Scientist: A glutamine sits amid tyrosines and leucines on the helix-turn-helix domain of YdeC, an uncharacterized Bacillus subtilis transcriptional regulator. That surface is the site for an 85-residue minibinder.

The target is: KQMLNWIHLHYVEKITLEDIAKAGQLSRSECCRYFKRMLNKTPLRYVMDYRIQKSLLLLQHPESNVTEVSYQVGFNSTSYFISKFQQAMNMTPLSYKKM

The starting binder is: SPEAARFLRSLRRLFKRRGYTREERRAFMERLSDVFFGDDPASAEAVAGRPPEEAAAILALARALKSQSSSEGLRLFGLAVRAAQ

Folding the sequences together gives this model.
Amino acid sequence: KQMLNWIHLHYVEKITLEDIAKAGQLSRSECCRYFKRMLNKTPLRYVMDYRIQKSLLLLQHPESNVTEVSYQVGFNSTSYFISKFQQAMNMTPLSYKKM
Amino acid sequence: SPEAARFLRSLRRLFKRRGYTREERRAFMERLSDVFFGDDPASAEAVAGRPPEEAAAILALARALKSQSSSEGLRLFGLAVRAAQ
């Protein structure tokens, strides 16, 4: 619970496995086991999925653009965001926005 | 997929039955997002004070999203966000 709350407050920032584990007062190994058991994904995959999910909400606003949304949800590169969005959604963020 | 179609039909039916404005549909999707990515306390907070029909719908739809693989859950949520526009 403390790890998830921490992620939800800090996902826009650079995040390491160590940061997440520290928030839950766990070792890296314990953190990974918790995320696998409880959420069936790695901690960093959870962060990526959360960022993509937040981008879906932001992209529905007419004045949004893909570049700004990518940084707003914590990506350091718009091209990396587009790649990860496409992997998750099977479409580009621009295509999603124009649906 | 049949699961996705049923999910989206349930959402559209609820929005029509409730007569939600676009802003109300957007707020609904934000509450659903909080439950989908949240734990039990966050779920209770997200539906606190909402009409019983809406609260039940949010919890049921979140369960449906969580029952999918991670990627399918995200895709289905994204389709629902667009449908709510």
């Amino acid at each position: 619970k403390q790890m998830l709350n921490w992620i939800h407050l800090h996902y826009v920032e650079k995040i390491t496995l160590e940061d997440i584990a520290k928030a839950g007062q766990l070792s890296r190994s314990e953190c990974c086991r918790y995320f696998k058991r409880m959420l069936n994904k790695t901690p960093l995959r959870y962060v990526m999925d959360y960022r993509i999910q937040k981008s879906l909400l932001l992209l529905q606003h007419p004045e949004s653009n893909v570049t700004e949304v990518s940084y707003q949800v914590g990506f350091n590169s718009t091209s990396y965001f587009i790649s990860k969005f496409q992997q998750a959604m099977n479409m580009t963020p621009l295509s999603y926005k124009k649906m | 997929s049949p699961e996705a179609a049923r999910f989206l039909r349930s959402l559209r039916r609820l929005f029509k039955r409730r007569g939600y404005t676009r802003e109300e549909r957007r707020a609904f999707m934000e509450r659903l997002s909080d439950v989908f990515f949240g734990d039990d306390p966050a779920s209770a907070e997200a539906v606190a004070g909402r009409p019983p029909e809406e609260a039940a719908a949010i919890l049921a739809l979140a369960r449906a999203l969580k029952s999918q693989s991670s990627s399918e859950g995200l895709r289905l949520f994204g389709l629902a966000v667009r449908a709510a526009q």

Colleague: Every structure and binding effect here comes from computation, not measurement. Each design mutates the parent, meaning the best binder so far.

Scientist: Binder S33, in helix 2, hydrogen-bonds to that glutamine, Q53. What does S33F do?

Colleague: Predicted binding is weaker. The ring lies against target Y50, Q53, K54 and L57, which apparently does not repay the lost hydrogen bond.

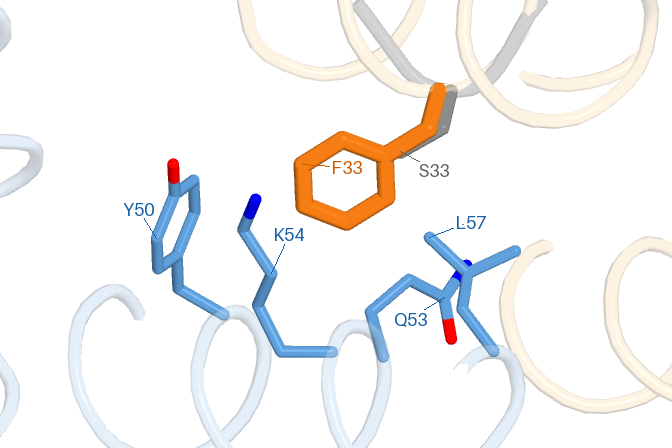
S33F, with the old side chain gray, the new one orange, and target Y50, Q53, K54 and L57 blue. In every panel, a dashed line is a polar contact in that particular model; the description keeps to bonds found in a majority of the models.

Scientist: And R26T+S70E+Q85T? The original residues meet target H61, K41 and Q60, respectively.

Colleague: Together they are predicted to diminish binding. Only position 85 keeps its partner, and E70 sits near target D49, where like charges may repel.

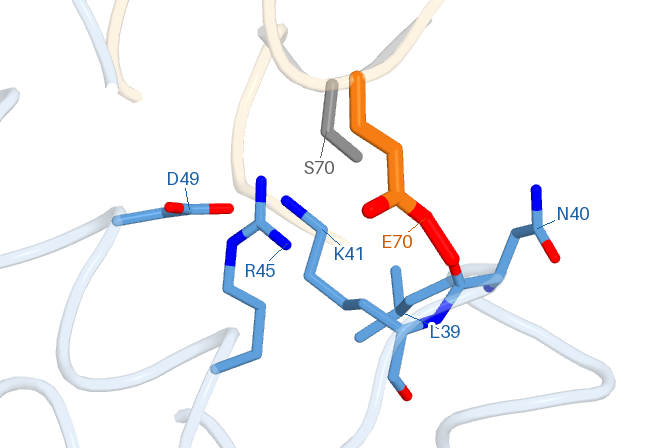
S70E near target K41, R45 and D49.

Scientist: In helix 5, F77 touches target Q53, L56 and L57, G78's backbone bonds to Y96, and R82 reaches Y96, K97 and M99. What about F77Y+G78I+R82E?

Colleague: Predicted binding is far weaker, and no reliable arrangement of the complex emerges. Added bulk or reversed charge could be responsible.

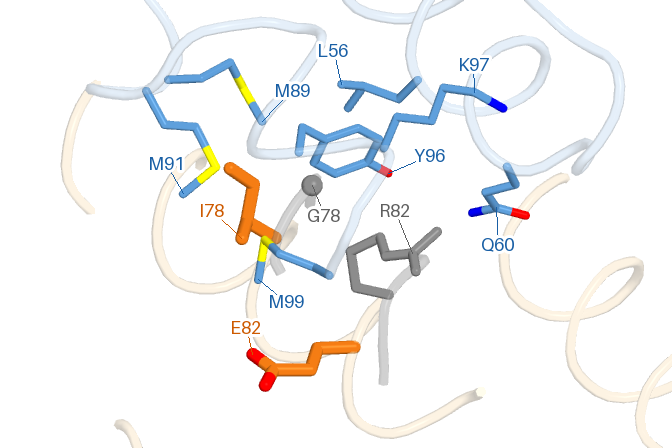
R82E and G78I with target Y96, K97 and M99.

Scientist: Binder L74 rests against target D49 and Q53. How does L74N fare?

Colleague: It is predicted to diminish binding sharply. Asparagine only grazes target L56, A88 and M89, suggesting that this spot needs leucine's nonpolar bulk.

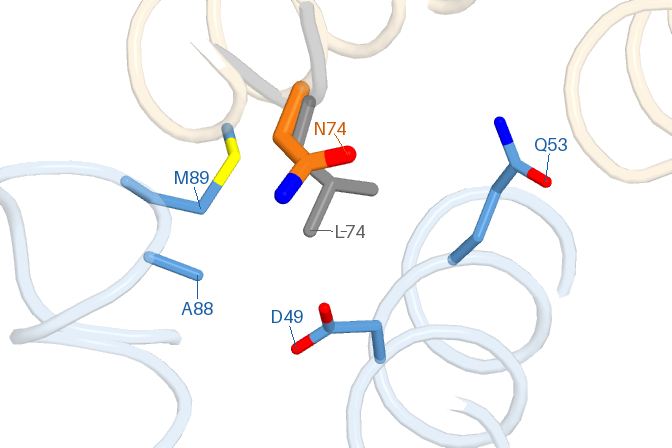
L74N among target D49, Q53, A88 and M89.

Scientist: What if F77T replaces the ring lying on target Q53, L56 and L57?

Colleague: Predicted binding weakens. Threonine retains only Q53, probably being too short to reach the leucines.

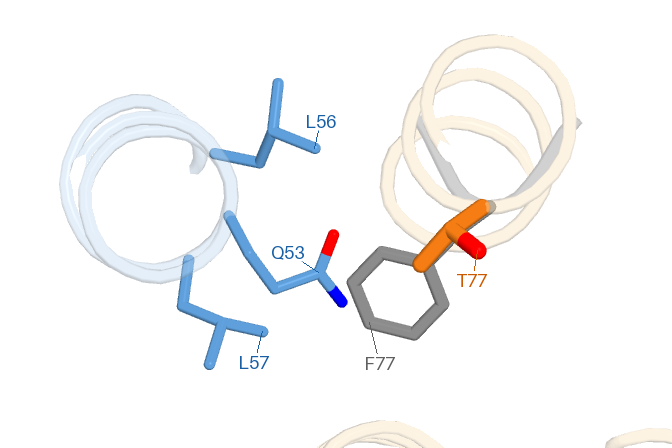
F77T beside target Q53, L56 and L57.

Scientist: Take F37L+D39I+R82E. F37 contacts target Y46, D49, Y50 and Q53, D39 touches K1, and R82 holds the target's C-terminal end.

Colleague: This design has weaker predicted binding. L37 stops packing against target Y46 and D49, I39 meets L4 and L39, and E82 loses the bonds to the target backbone. Either loss could matter.

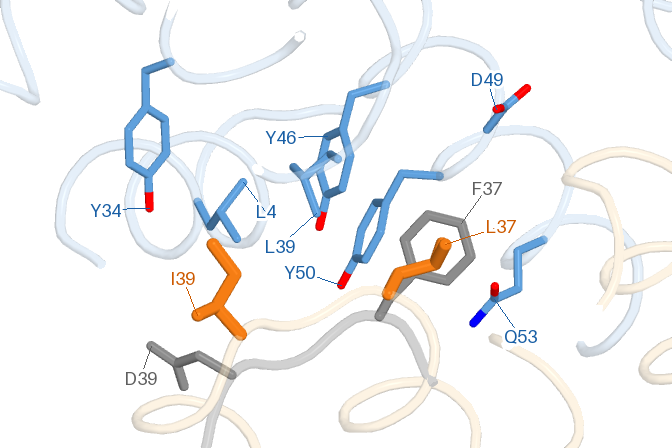
F37L and D39I with target L4, L39, Y46 and Y50.

Scientist: R82K keeps the charge. The arginine touches target Y96 and M99 and bonds to the backbone of K97 and M99. What happens?

Colleague: Predicted binding is stronger, and this becomes the parent. Lysine keeps those bonds and adds others to target Q60 and the Y96 backbone. Its compact charged tip probably fits better among these oxygens.

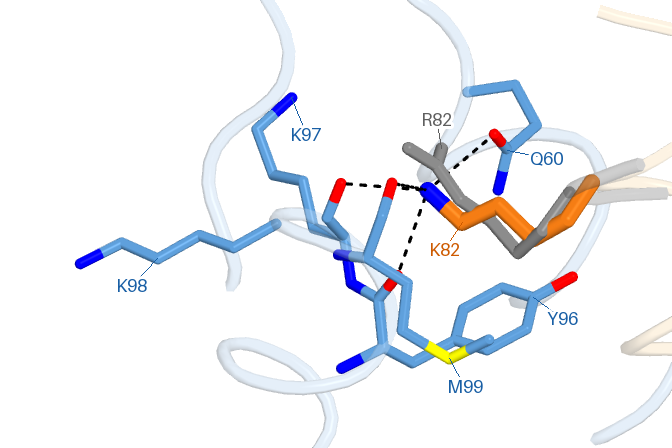
R82K with target Q60, Y96, K97 and M99.

Scientist: How about E30W+L74A+R75T? E30 brushes target L57, L74 contacts D49 and Q53, and R75 bonds to A88's backbone while touching M89 and N90.

Colleague: Predicted binding is much weaker. W30 gains packing against target K54 and L57, but A74 and T75 hardly reach the target, which likely loosens helix 5.

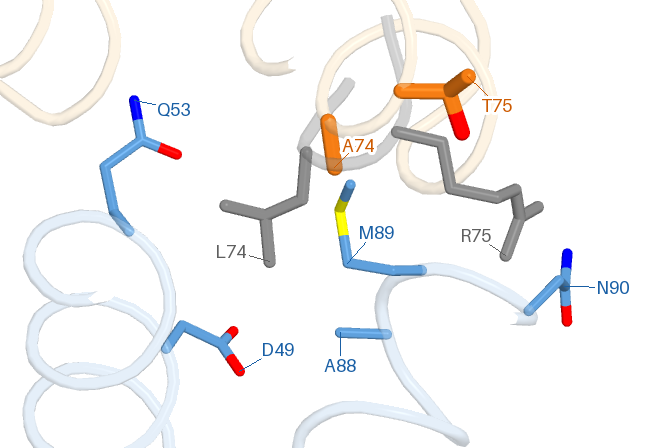
L74A and R75T near target Q53, A88 and M89.

Scientist: In this parent, D39 touches target L4, while F77 still covers Q53, L56 and L57. What comes of D39N+F77I?

Colleague: The pair is predicted to diminish binding. N39 bonds to target N5 and the K1 backbone, but I77 merely skims L56. Losing the ring plausibly outweighs the new bonds.

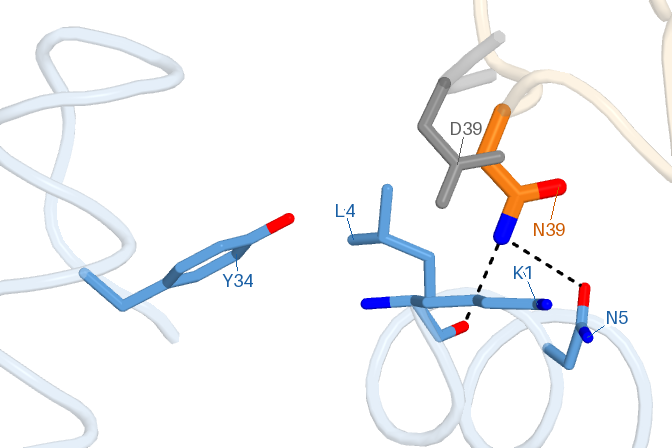
D39N beside target K1, L4 and N5.

Scientist: And A57V+G78A? Binder A57 has no stable contact, and G78 bonds through its backbone to target Y96.

Colleague: Predicted binding is weaker. V57 stays out of contact, A78 presses on target Y96 without that bond, and binder K82 loses its bond to Q60. Even a methyl group may hinder close approach.

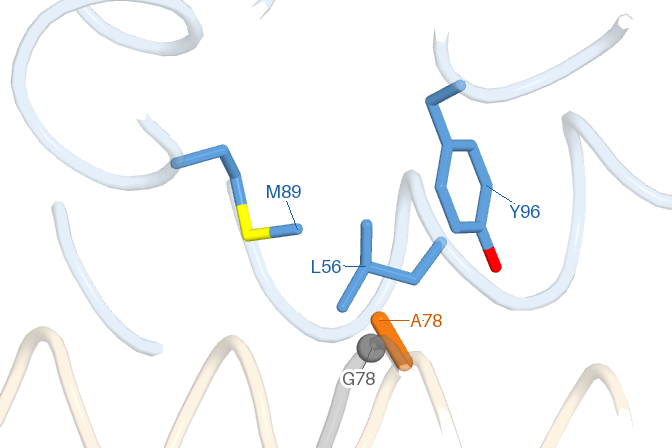
G78A with target L56, M89 and Y96.

Scientist: E30 is in faint contact with target L57, as is S71 with R45 and A88. What does E30V+S71D give?

Colleague: It is predicted to boost binding, so both mutations carry forward. D71 forms a salt bridge with target R45 and rests on A88, while V30 has no lasting contact. The bridge may drive the gain despite target D49's nearby negative charge, but neither mutation is tested alone.

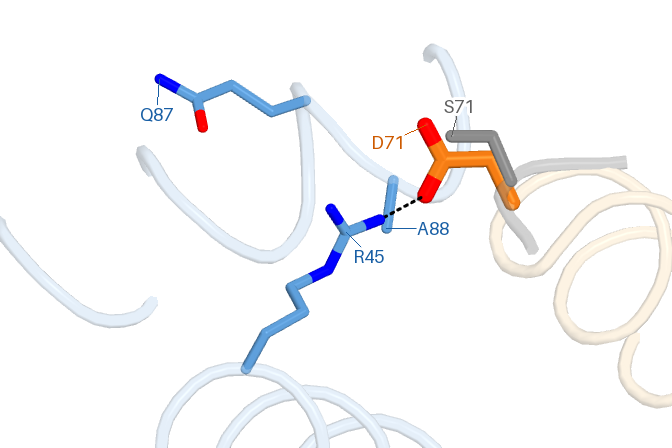
S71D with target R45, Q87 and A88.

Scientist: Binder L74 now lies against target D49, I52 and Q53. What about L74G?

Colleague: Predicted binding becomes far weaker. Only glancing contacts remain there. Removing the side chain probably leaves a gap, and glycine may also destabilize the helix.

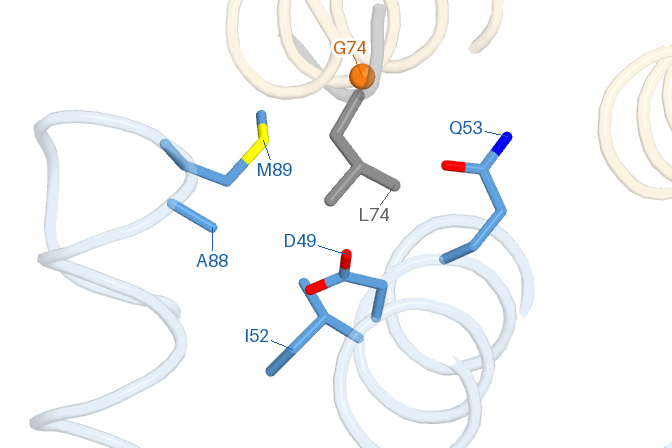
L74G facing target D49, I52 and Q53.

Scientist: Consider R26L+K82R. R26 grazes target Q60 and H61, and K82 bonds to Q60 and the backbone of Y96 and K97.

Colleague: That is predicted to diminish binding. L26 makes no stable contact, and R82 trades the target Y96 backbone bond for M99, with less packing. This fits the earlier preference for lysine.

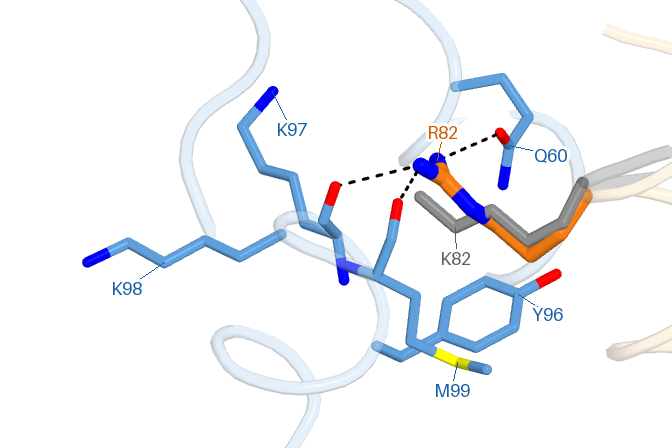
K82R among target Q60, Y96, K97 and M99.

Scientist: F77L keeps a hydrophobic residue where the ring meets target Q53 and L57. What follows?

Colleague: Weaker predicted binding. Leucine just brushes target Q53 and L56, so the ring's shape and reach seem to matter.

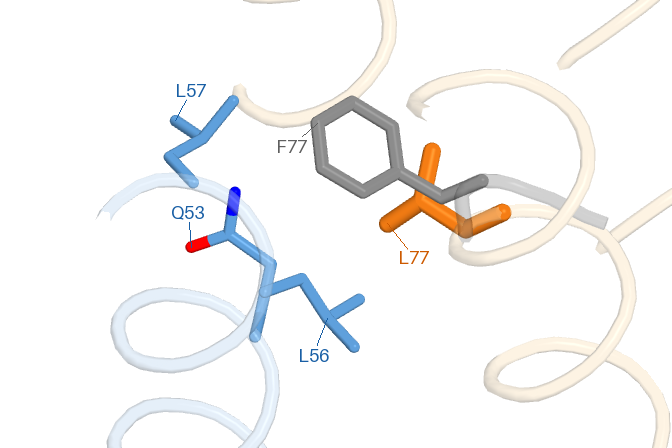
F77L beside target Q53, L56 and L57.

Scientist: What of F36W+P41S+A42Q? F36 and A42 lack steady partners, and P41 scarcely reaches target K1.

Colleague: Predicted binding is stronger, making this the parent. Q42 lies against target L4 and hydrogen-bonds to N5, while W36 and S41 only skim Q53 and K1. Binder D71 also no longer sits close to target D49. The extended interface may explain the gain, though the mutations' shares are unresolved.

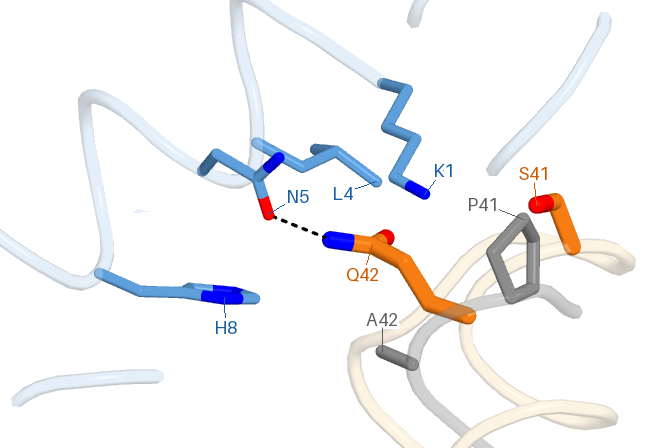
A42Q and P41S near target K1, L4 and N5.

Scientist: Now D39 touches target L4 and bonds to Y34, S70 bonds to D49, and V81 touches Q60. How does D39I+S70R+V81I do?

Colleague: It is predicted to diminish binding greatly. I81 adds contact with target L56 and L57, but both hydrogen bonds vanish, as does binder K82's bond to Q60. R70 also approaches target R45, probably adding repulsion.

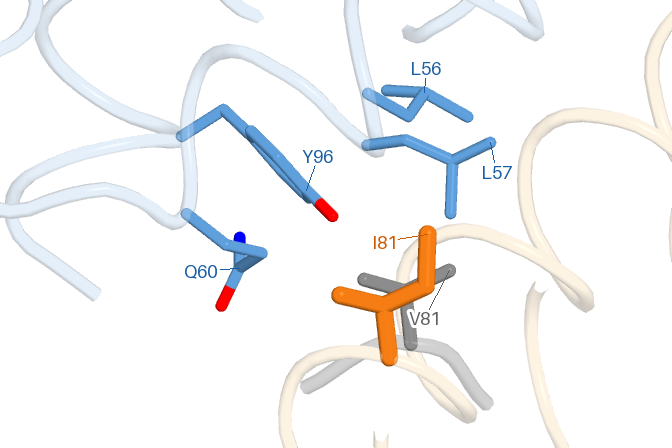
V81I with target L56, L57 and Q60.

Scientist: And R26K+F77Y+L79K? R26 and L79 lightly touch target Q60 and M99, respectively, and F77 sits on Q53 and L57.

Colleague: Predicted binding is far weaker, with no trustworthy placement to interpret. Both designs containing F77Y end this way, so its hydroxyl is a suspect, though never isolated.

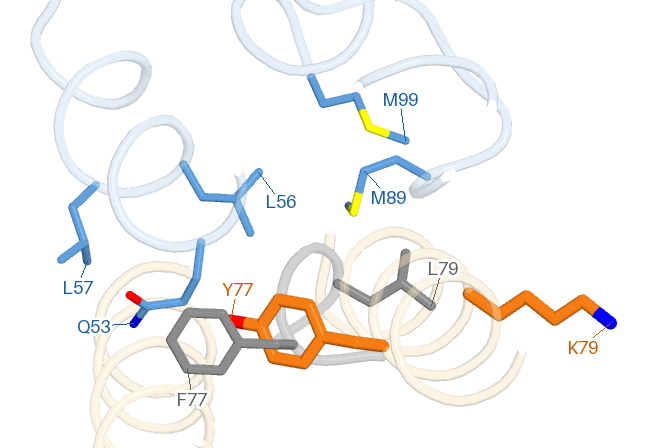
F77Y and L79K with target Q53, L57 and M99.

Scientist: What about F37L+D71S+G78A? F37 spans target Y46, D49, Y50 and Q53, D71 pairs with R45, and G78 bonds to Y96.

Colleague: The combination is predicted to diminish binding substantially. L37 loses target D49, S71 gives up the salt bridge, and A78 contacts L56 and Y96 without the backbone bond. These losses probably accumulate.

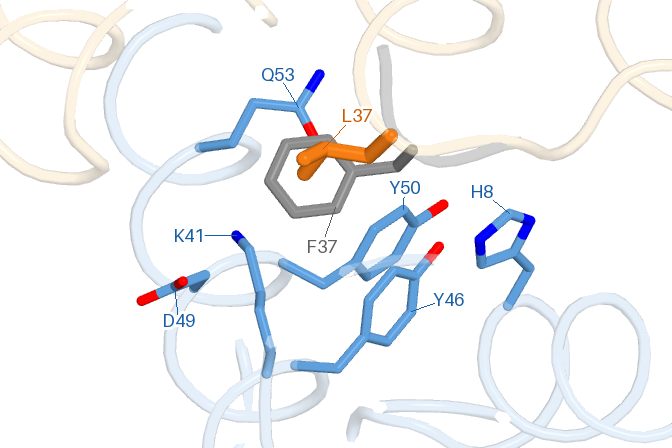
F37L beside target Y46, D49, Y50 and Q53.

Scientist: And F37G alone, removing the ring from that same patch?

Colleague: Predicted binding is weaker. The backbone still bonds to target Y46 and adds H8, so the missing ring packing is the likely cost.

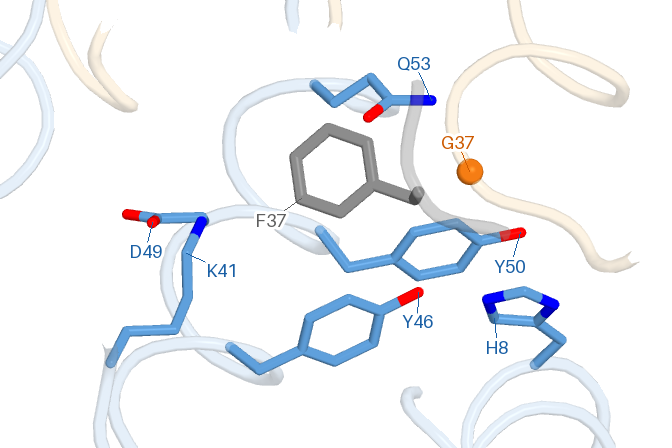
F37G with target H8, Y46 and Y50.

Scientist: Which design is best overall?

Colleague: The one carrying E30V+F36W+P41S+A42Q+S71D+R82K. Its interface is confidently modelled, and its predicted binding is far stronger than the starting binder's.

Its sequence is: SPEAARFLRSLRRLFKRRGYTREERRAFMVRLSDVWFGDDSQSAEAVAGRPPEEAAAILALARALKSQSSDEGLRLFGLAVKAAQ

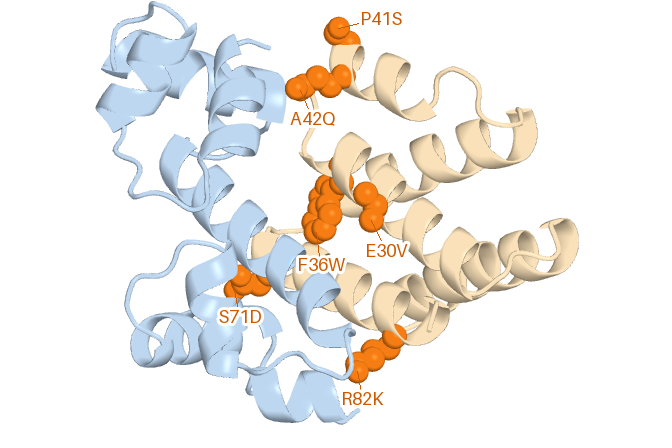
The final complex, with the target pale blue, the binder pale orange and the mutated side chains as orange spheres.

Scientist: So what does this target want from a binder?

Colleague: The predictions favor a hydrophobic center around target Q53: binder F37 against Y46 and Y50, L74 against I52, and F77 against L57. Shrinking any of them weakens predicted binding, most severely at 74. Serine is preferred over phenylalanine at 33, and glycine seems best at 78, though that evidence comes from combined mutations.

Around the center, they favor matched polar groups. Lysine at 82 bonds to target Q60 and the C-terminal backbone. With less certainty, aspartate suits 71, opposite target R45, and glutamine suits 42, opposite N5. They also lean toward keeping the hydrogen bonds of binder D39 and R75, and avoiding tyrosine at 77, glutamate at 82, and either charge at 70, which lies near both target R45 and D49.